# A ranked series of nanobody variants against bacterial HPr

The starting design was a 126-residue nanobody modelled against the bacterial phosphocarrier protein HPr. All structures and effects on binding were predicted by computation, and none was measured.

Target sequence: MSHKQSELSKDVFIINELGLHARSAAKIAEIAVKARDQVWITKNNDETVDAKSIIDMLTLGCSKGTKITIEIESDSDIKIFNKIVHLVENGFGE

Starting nanobody: EVQLVESGGGVVQPGGSLRLSCAASGFTISDDIAYWYRQAAGIERELIASIRSSGTIDYVDSVKGRFTISRDNSENTMYLQMNSLRAEDTGLYYCAKIVVIWYNPFTGSGRFKNVWGQGTLVTVSS

Backbone model:
């Protein structure tokens, strides 16, 4: 299992009971659509989708306990990146 | 067939230097994000450096100022220059790459995966 932590990339674990489902994916997408470039979400260092797409995030199937990696393509999106990381770390307020 | 192959690992003394190479086949190394990871015995792999399609580079604090990531797009190869090596830099070094499976530019929808090399061993010992 890999570990990512940098200014532009962070591994986080899904901690809420329902995981990355319609409401939590929508919360991510609301933040991600404000980014200039791609915001990447990767499941278990395997499959990656653009966080702007609710449908694509749902298809990853990220349940409680899943490690996801949040990354940004452009350093101009650092504030967006940090906001999404914080949201996931707090279990989407659920 | 997609593949990453690392090379350049070896045994060096503290303070020494090594240059690792990561040769890509089946895709273009400069698209999206390419990475160097390392794994010391008994711990998880850790990201150490990444380079984005724009050339934007990101390093973790433990290697900043000592390691330099670069790429040669004509050779489809990424490099990691490691200077001022320390015993804690000992480990298996992997390159990895985000590779597109499919992408729809009209909707922005897509699926990508990470491709990994098999690793090259770096040993720093006095």
């Amino acid at each position: 299992m890999s570990h990512k932590q940098s200014e532009l990339s962070k591994d986080v674990f899904i901690i809420n009971e329902l995981g990355l489902h319609a409401r939590s994916a929508a919360k991510i997408a609301e933040i991600a659509v404000k980014a200039r470039d791609q915001v990447w979400i990767t499941k278990n260092n395997d499959e990656t989708v653009d966080a702007k797409s609710i449908i694509d995030m749902l298809t990853l199937g990220c349940s409680k306990g899943t490690k996801i990696t949040i990354e940004i393509e452009s350093d101009s999106d650092i504030k967006i990146f940090n906001k999404i990381v914080h949201l996931v770390e707090n279990g989407f307020g659920e | 067939e997609v593949q990453l192959v690392e090379s350049g690992g070896g045994v060096v003394q503290p303070g020494g230097s090594l240059r690792l190479s990561c040769a890509a086949s089946g895709f273009t190394i400069s698209d999206d994000i390419a990475y160097w990871y390392r794994q010391a015995a008994g711990i998880e792999r850790e990201l150490i450096a990444s380079i984005r399609s724009s050339g934007t580079i990101d390093y973790v604090d433990s290697v900043k100022g000592r390691f330099t990531i670069s790429r040669d797009n004509s050779e489809n190869t990424m490099y990691l220059q490691m200077n001022s090596l320390r015993a804690e830099d000992t480990g298996l070094y992997y390159c990895a790459k985000i590779v597109v499976i499919w992408y729809n530019p009209f909707t922005g929808s897509g699926r990508f995966k990470n491709v990994w090399g098999q690793g090259t061993l770096v040993t720093v010992s006095s």

Numbering is sequential along each chain, without an antibody scheme. Target residues are marked HPr, and all mutations are in the nanobody.

CDR1 lay against HPr Glu71, CDR2 reached the loops bearing HPr Leu8 and Glu73, and CDR3 paired with the strand at HPr Asp46–Thr48 while contacting the helix at HPr Asp56. Each mutant was made from, and compared with, the best design so far, called the template.

## D58R and R111L

Asp58 hydrogen-bonded to HPr Ser6 and the HPr Leu8 backbone, while Arg111 formed a salt bridge with HPr Glu47. Predicted binding was greatly reduced, and the mutant could not be placed reliably. Either reversing the first charge or removing the second could have been responsible.

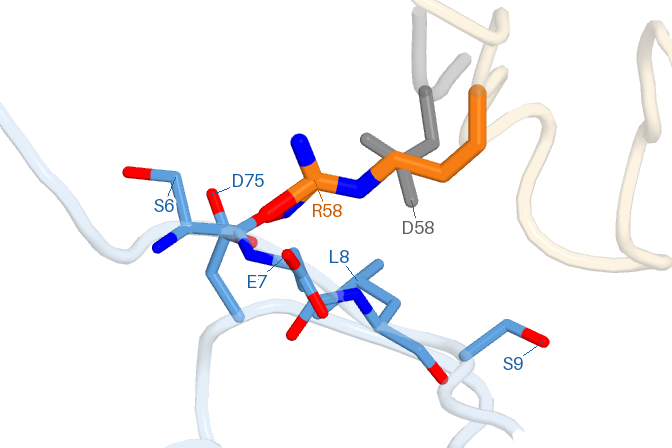
D58R near HPr Ser6, Glu7 and Leu8, with the old side chain gray, the new one orange and target residues blue. Dashes in these pictures mark polar contacts in a single prediction; the text follows the consensus of the predictions, so the two can differ.

## F112Y

Phe112 in CDR3 rested against HPr Trp40 and Thr48, pairing with the latter's backbone. Predicted affinity increased, and this mutant became the template. Tyrosine kept those contacts, Lys113 gained a salt bridge to HPr Asp46, and Arg111 lost its packing against HPr Glu47. The added hydroxyl had no evident partner to explain the gain.

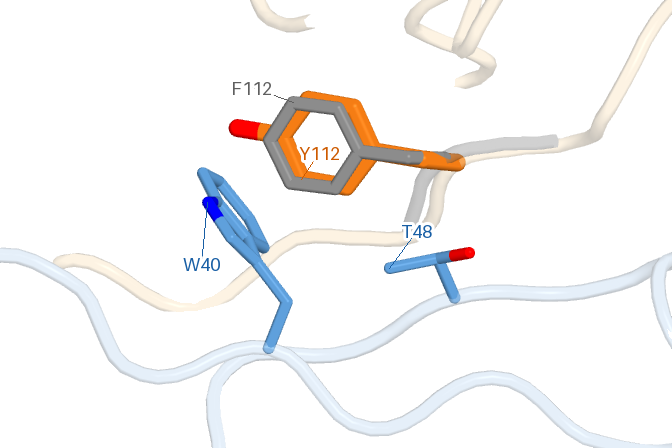
F112Y beside HPr Trp40 and Thr48.

## R111F and N114E

Arg111 engaged HPr Glu47, Val49 and Thr59, and Asn114 hydrogen-bonded to the backbone of HPr Asn45 and Asp46. The mutant ranked far lower, with no dependable binding mode. Removing a cation and adding an anion probably suited this acidic strand poorly.

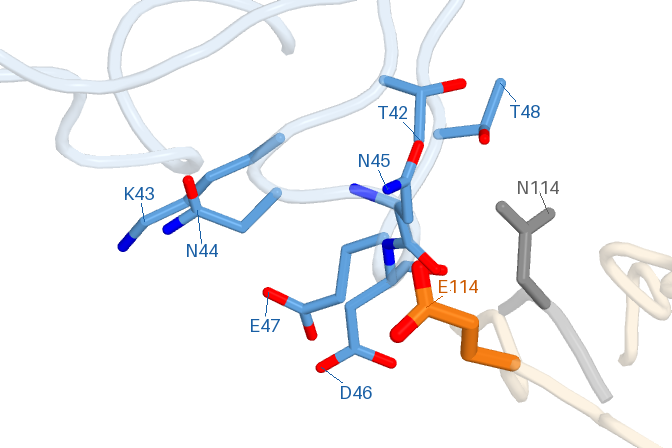
N114E, overlaid on the template's pose, near HPr Asn45, Asp46 and Glu47.

## D32Y and N114L

Asp32 in CDR1 had no steady contact, whereas Asn114 lay against HPr Asn45 and Asp46. The pair gave a predicted gain and was carried forward. Tyr32 and the unchanged Ile98 now met HPr Trp40, and Leu114 kept the backbone bond to HPr Asp46. Better burial of the tryptophan may have helped, although neither mutation was tested alone.

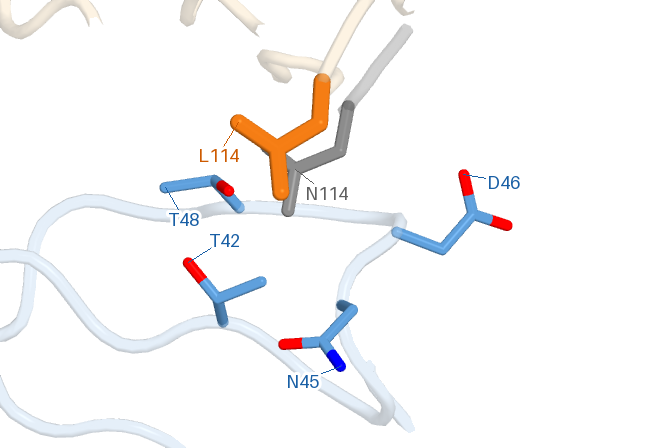
N114L among HPr Thr42, Asn45, Asp46 and Thr48.

## I33F

Ile33 in CDR1 sat against HPr Trp40 and Glu71. Predicted affinity decreased sharply, and no reliable complex emerged. The rigid phenyl ring was probably too large for the space that isoleucine occupied.

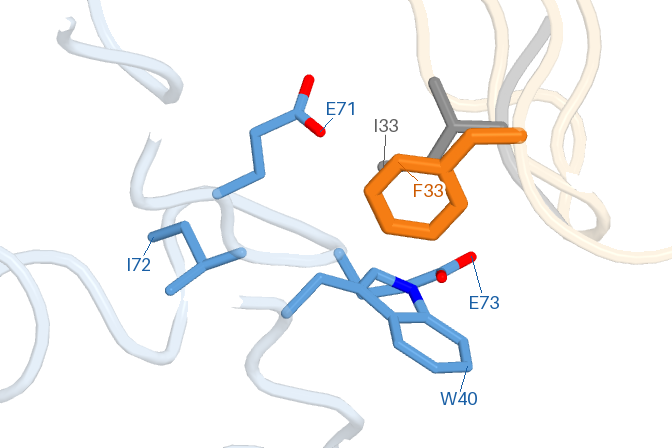
I33F near HPr Trp40 and Glu71.

## R52L and K113Y

Arg52 in CDR2 lay against HPr Leu8 and Glu73 and hydrogen-bonded to the HPr Ile72 backbone, while Lys113 only grazed HPr Asp46. A large predicted loss followed, leaving the orientation uncertain. Leucine cannot donate arginine's hydrogen bonds, and losing two positive charges near acidic residues may have added to the cost.

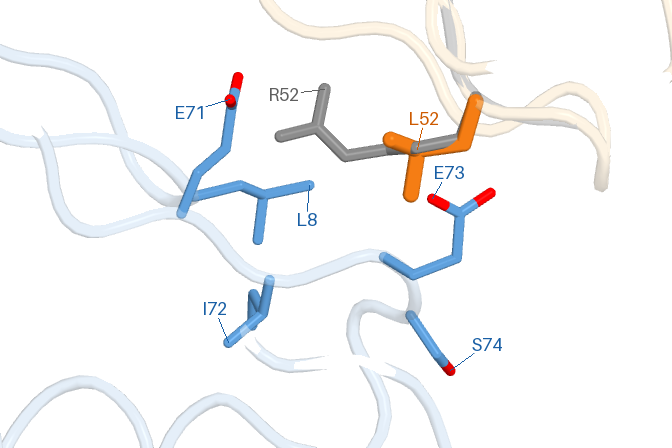
R52L, overlaid on the template's pose, near HPr Leu8, Ile72 and Glu73.

## Y35T, S53D and T56G

Tyr35 hydrogen-bonded to HPr Glu71, Ser53 did so to HPr Glu73, and Thr56 touched HPr Asp75. This mutant ranked far below the template and lacked a trustworthy pose. Threonine may have been too short to reach, aspartate repelled, or glycine unable to maintain packing, but these effects were not separated.

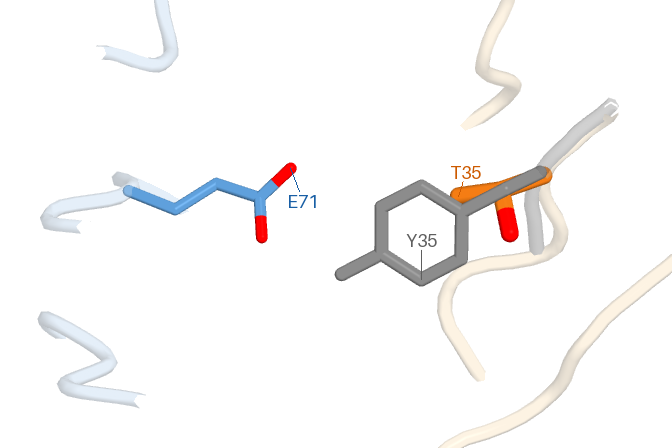
Y35T, overlaid on the template's pose, beside HPr Glu71.

## R52K and S109N

Arg52 spanned HPr Leu8, Ile72 and Glu73, and Ser109 in CDR3 hydrogen-bonded to HPr Asp56. Predicted binding was strongly reduced, and the placement became unreliable. Lysine preserves the charge, suggesting that arginine's flat guanidinium group, serine's small size or both mattered.

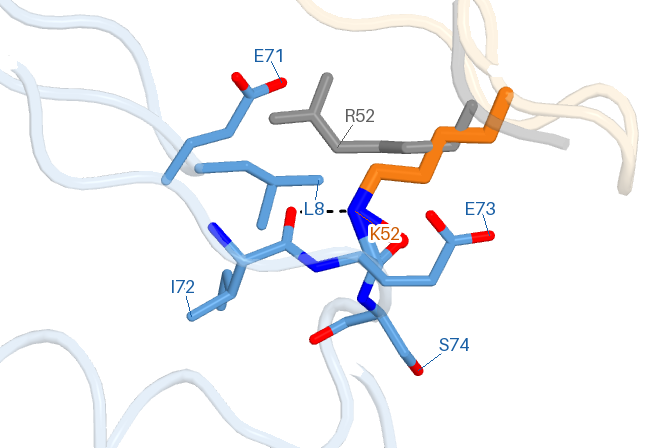
R52K near HPr Leu8, Glu71 and Glu73.

## I98P, G110P and L114N

Within CDR3, Ile98 touched HPr Trp40, the Gly110 backbone bonded to HPr Asp56, and Leu114 contacted HPr Asn45 and Asp46. Predicted binding improved, and all three mutations entered the template. Pro98 made no steady contact, Pro110 brushed HPr Thr48–Asp50, and Asn114 only just reached HPr Asp46. Framework Arg45 and CDR2 Arg52 gained hydrogen bonds, whereas Tyr32 and Ile33 lost packing and Asp58 approached the like-charged HPr Glu7. These mixed changes did not explain the gain, though proline may have stiffened the loop favorably.

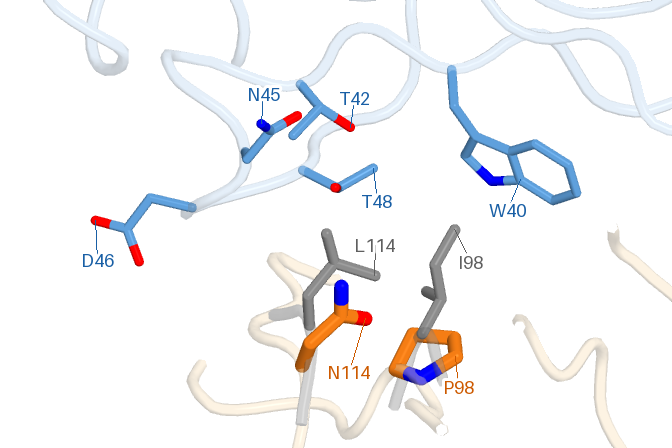
L114N and I98P near HPr Trp40, Asn45 and Asp46.

## N114Y

The restored Asn114 made only glancing contact with HPr Asp46. Tyrosine produced a large predicted loss. It skimmed HPr Thr42, Asn45, Asp46 and Thr48, while Ile101 lost contact with HPr Glu47. The bulky ring may have displaced CDR3 without packing firmly itself.

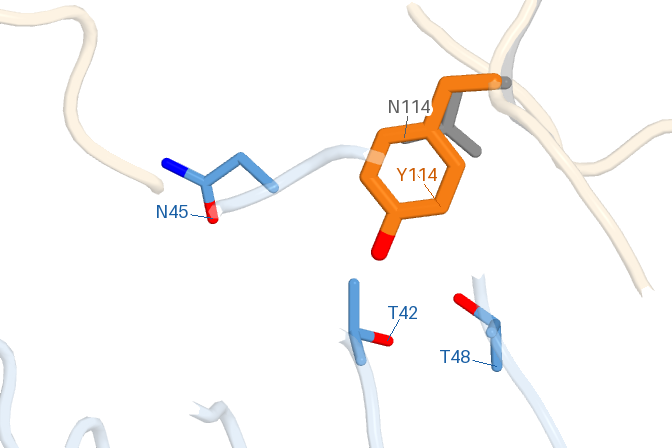
N114Y near HPr Thr42, Asn45 and Thr48.

## P98L and R111H

Pro98 had no steady partner, while Arg111 formed its salt bridge with HPr Glu47 and contacted HPr Val49, Asp56 and Thr59. The mutant ranked higher and replaced the template. Leu98 settled against HPr Thr48, and His111 hydrogen-bonded to HPr Glu47 and Asp56 while resting on HPr Val49. Thr107 engaged HPr Ile55 and Asp56, and Ile33 regained HPr Trp40. A compact ring linking strand and helix, added hydrophobic packing, or both could account for the gain.

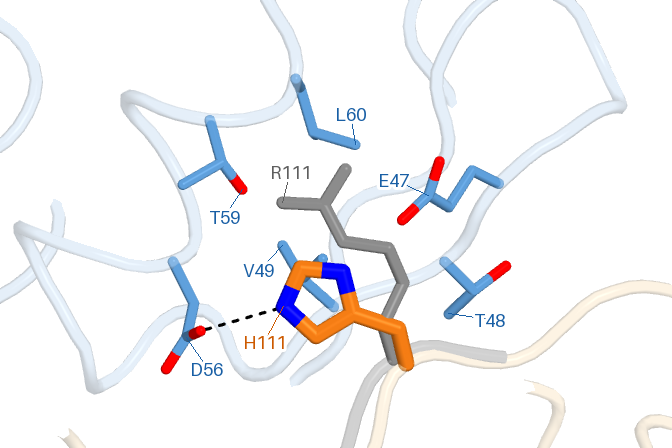
R111H among HPr Glu47, Val49, Asp56 and Thr59.

## Y35A, R52L and N114D

Tyr35 and Arg52 held HPr Glu71 through a hydrogen bond and a salt bridge, respectively, and Asn114 lightly touched HPr Asp46. Predicted affinity decreased steeply, with no credible docked arrangement. Stripping the glutamate of both partners probably hurt, as might placing two aspartates together.

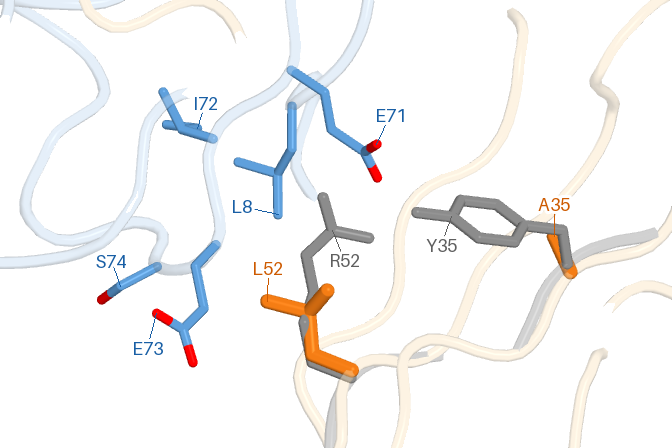
R52L and Y35A, overlaid on the template's pose, near HPr Leu8, Glu71 and Glu73.

## I57T and L98P

Ile57 in CDR2 had no steady contact, and Leu98 leaned on HPr Thr48. Predicted binding was reduced. Neither new residue held a target contact, and Ile33 parted from HPr Trp40, although framework Glu46 reached HPr Lys4. The lost packing suggests that leucine served better than proline here, but a cost from Thr57 cannot be excluded.

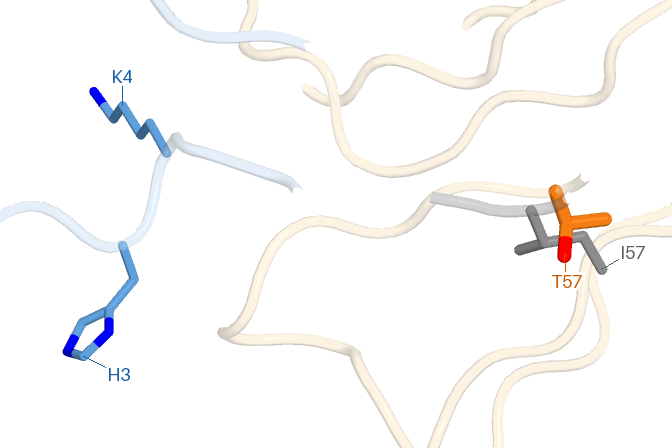
I57T with HPr His3 and Lys4.

## Y59D

Tyr59 in CDR2 brushed HPr Gln5 and Ser6. Predicted binding was essentially unchanged, and the template was retained. Asp59 made only marginal contact with HPr Ser6, consistent with a peripheral position that contributed little.

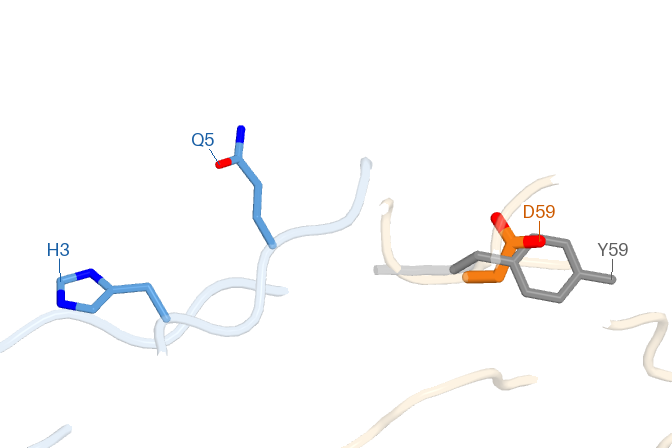
Y59D with HPr His3 and Gln5.

## D58N, I101V and H111R

Asp58 hydrogen-bonded to the backbone of HPr Glu7 and Leu8, Ile101 had no steady contact, and His111 linked HPr Glu47 and Asp56. The combination ranked far lower. Asn58 kept only the HPr Leu8 contacts. Arg111 restored the salt bridge to HPr Glu47 but missed HPr Asp56, against which Thr107 also lost packing. Poorer anchoring at either site may have contributed, although arginine had been accommodated in earlier templates.

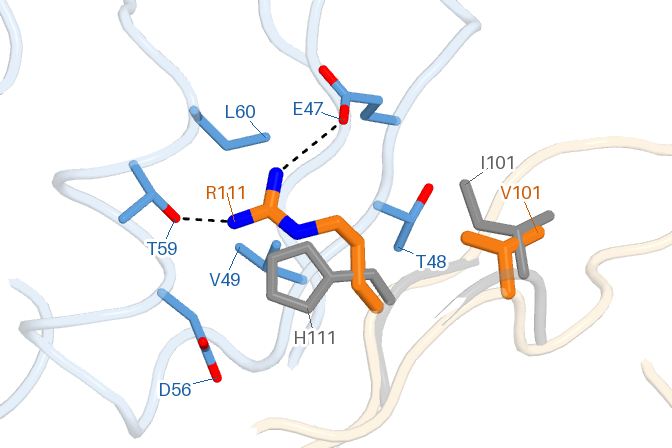
H111R and I101V with HPr Glu47, Val49, Asp56 and Thr59.

## Y59T and N114H

Both residues made light contacts, Tyr59 with HPr Gln5 and Ser6, and Asn114 with HPr Asp46. Predicted affinity stayed about level, so neither mutation was kept. Thr59 grazed HPr Ser6, and His114 skirted HPr Asn45 and Asp46, apparently exchanging one set of marginal contacts for another.

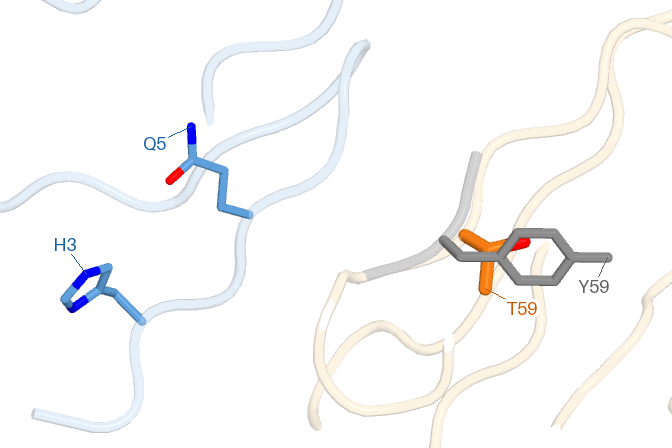
Y59T with HPr His3 and Gln5.

## The final design

The P98L/R111H mutant was the best overall, with predicted binding far above that of the start. Its net changes were D32Y, I98L, G110P, R111H and F112Y, and its interface was modelled with confidence.

Final nanobody: EVQLVESGGGVVQPGGSLRLSCAASGFTISDYIAYWYRQAAGIERELIASIRSSGTIDYVDSVKGRFTISRDNSENTMYLQMNSLRAEDTGLYYCAKLVVIWYNPFTGSPHYKNVWGQGTLVTVSS

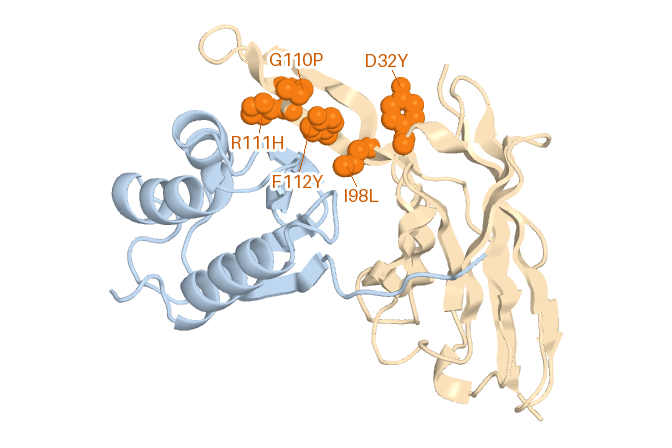
The final complex, with HPr pale blue, the nanobody pale orange and side chains differing from the start as orange spheres.

## What the predictions favor

On this acidic surface, the predictions favor well-placed hydrogen-bond donors: Tyr35 and Arg52 at HPr Glu71–Glu73, His111 between HPr Glu47 and Asp56, and small polar residues (Asn104, Thr107 and Ser109) around HPr Asp56. Lys113 complements HPr Asp46. Acidic side chains fit where they have partners, as Asp58 does in the HPr Glu7–Leu8 backbone and framework Glu44 in HPr Lys67. Around HPr Trp40 and Thr48, the preferred arrangement has aliphatic residues at 33 and 98 and a backbone-paired tyrosine at 112.

Position 59 appears permissive. The clearest changes to avoid are phenylalanine at 33 and tyrosine at 114, each a large predicted loss alone. Combined mutations also argue, less directly, against shortening Tyr35, replacing Arg52 or Asp58, and placing a purely hydrophobic residue at 111 or an acidic one at 114.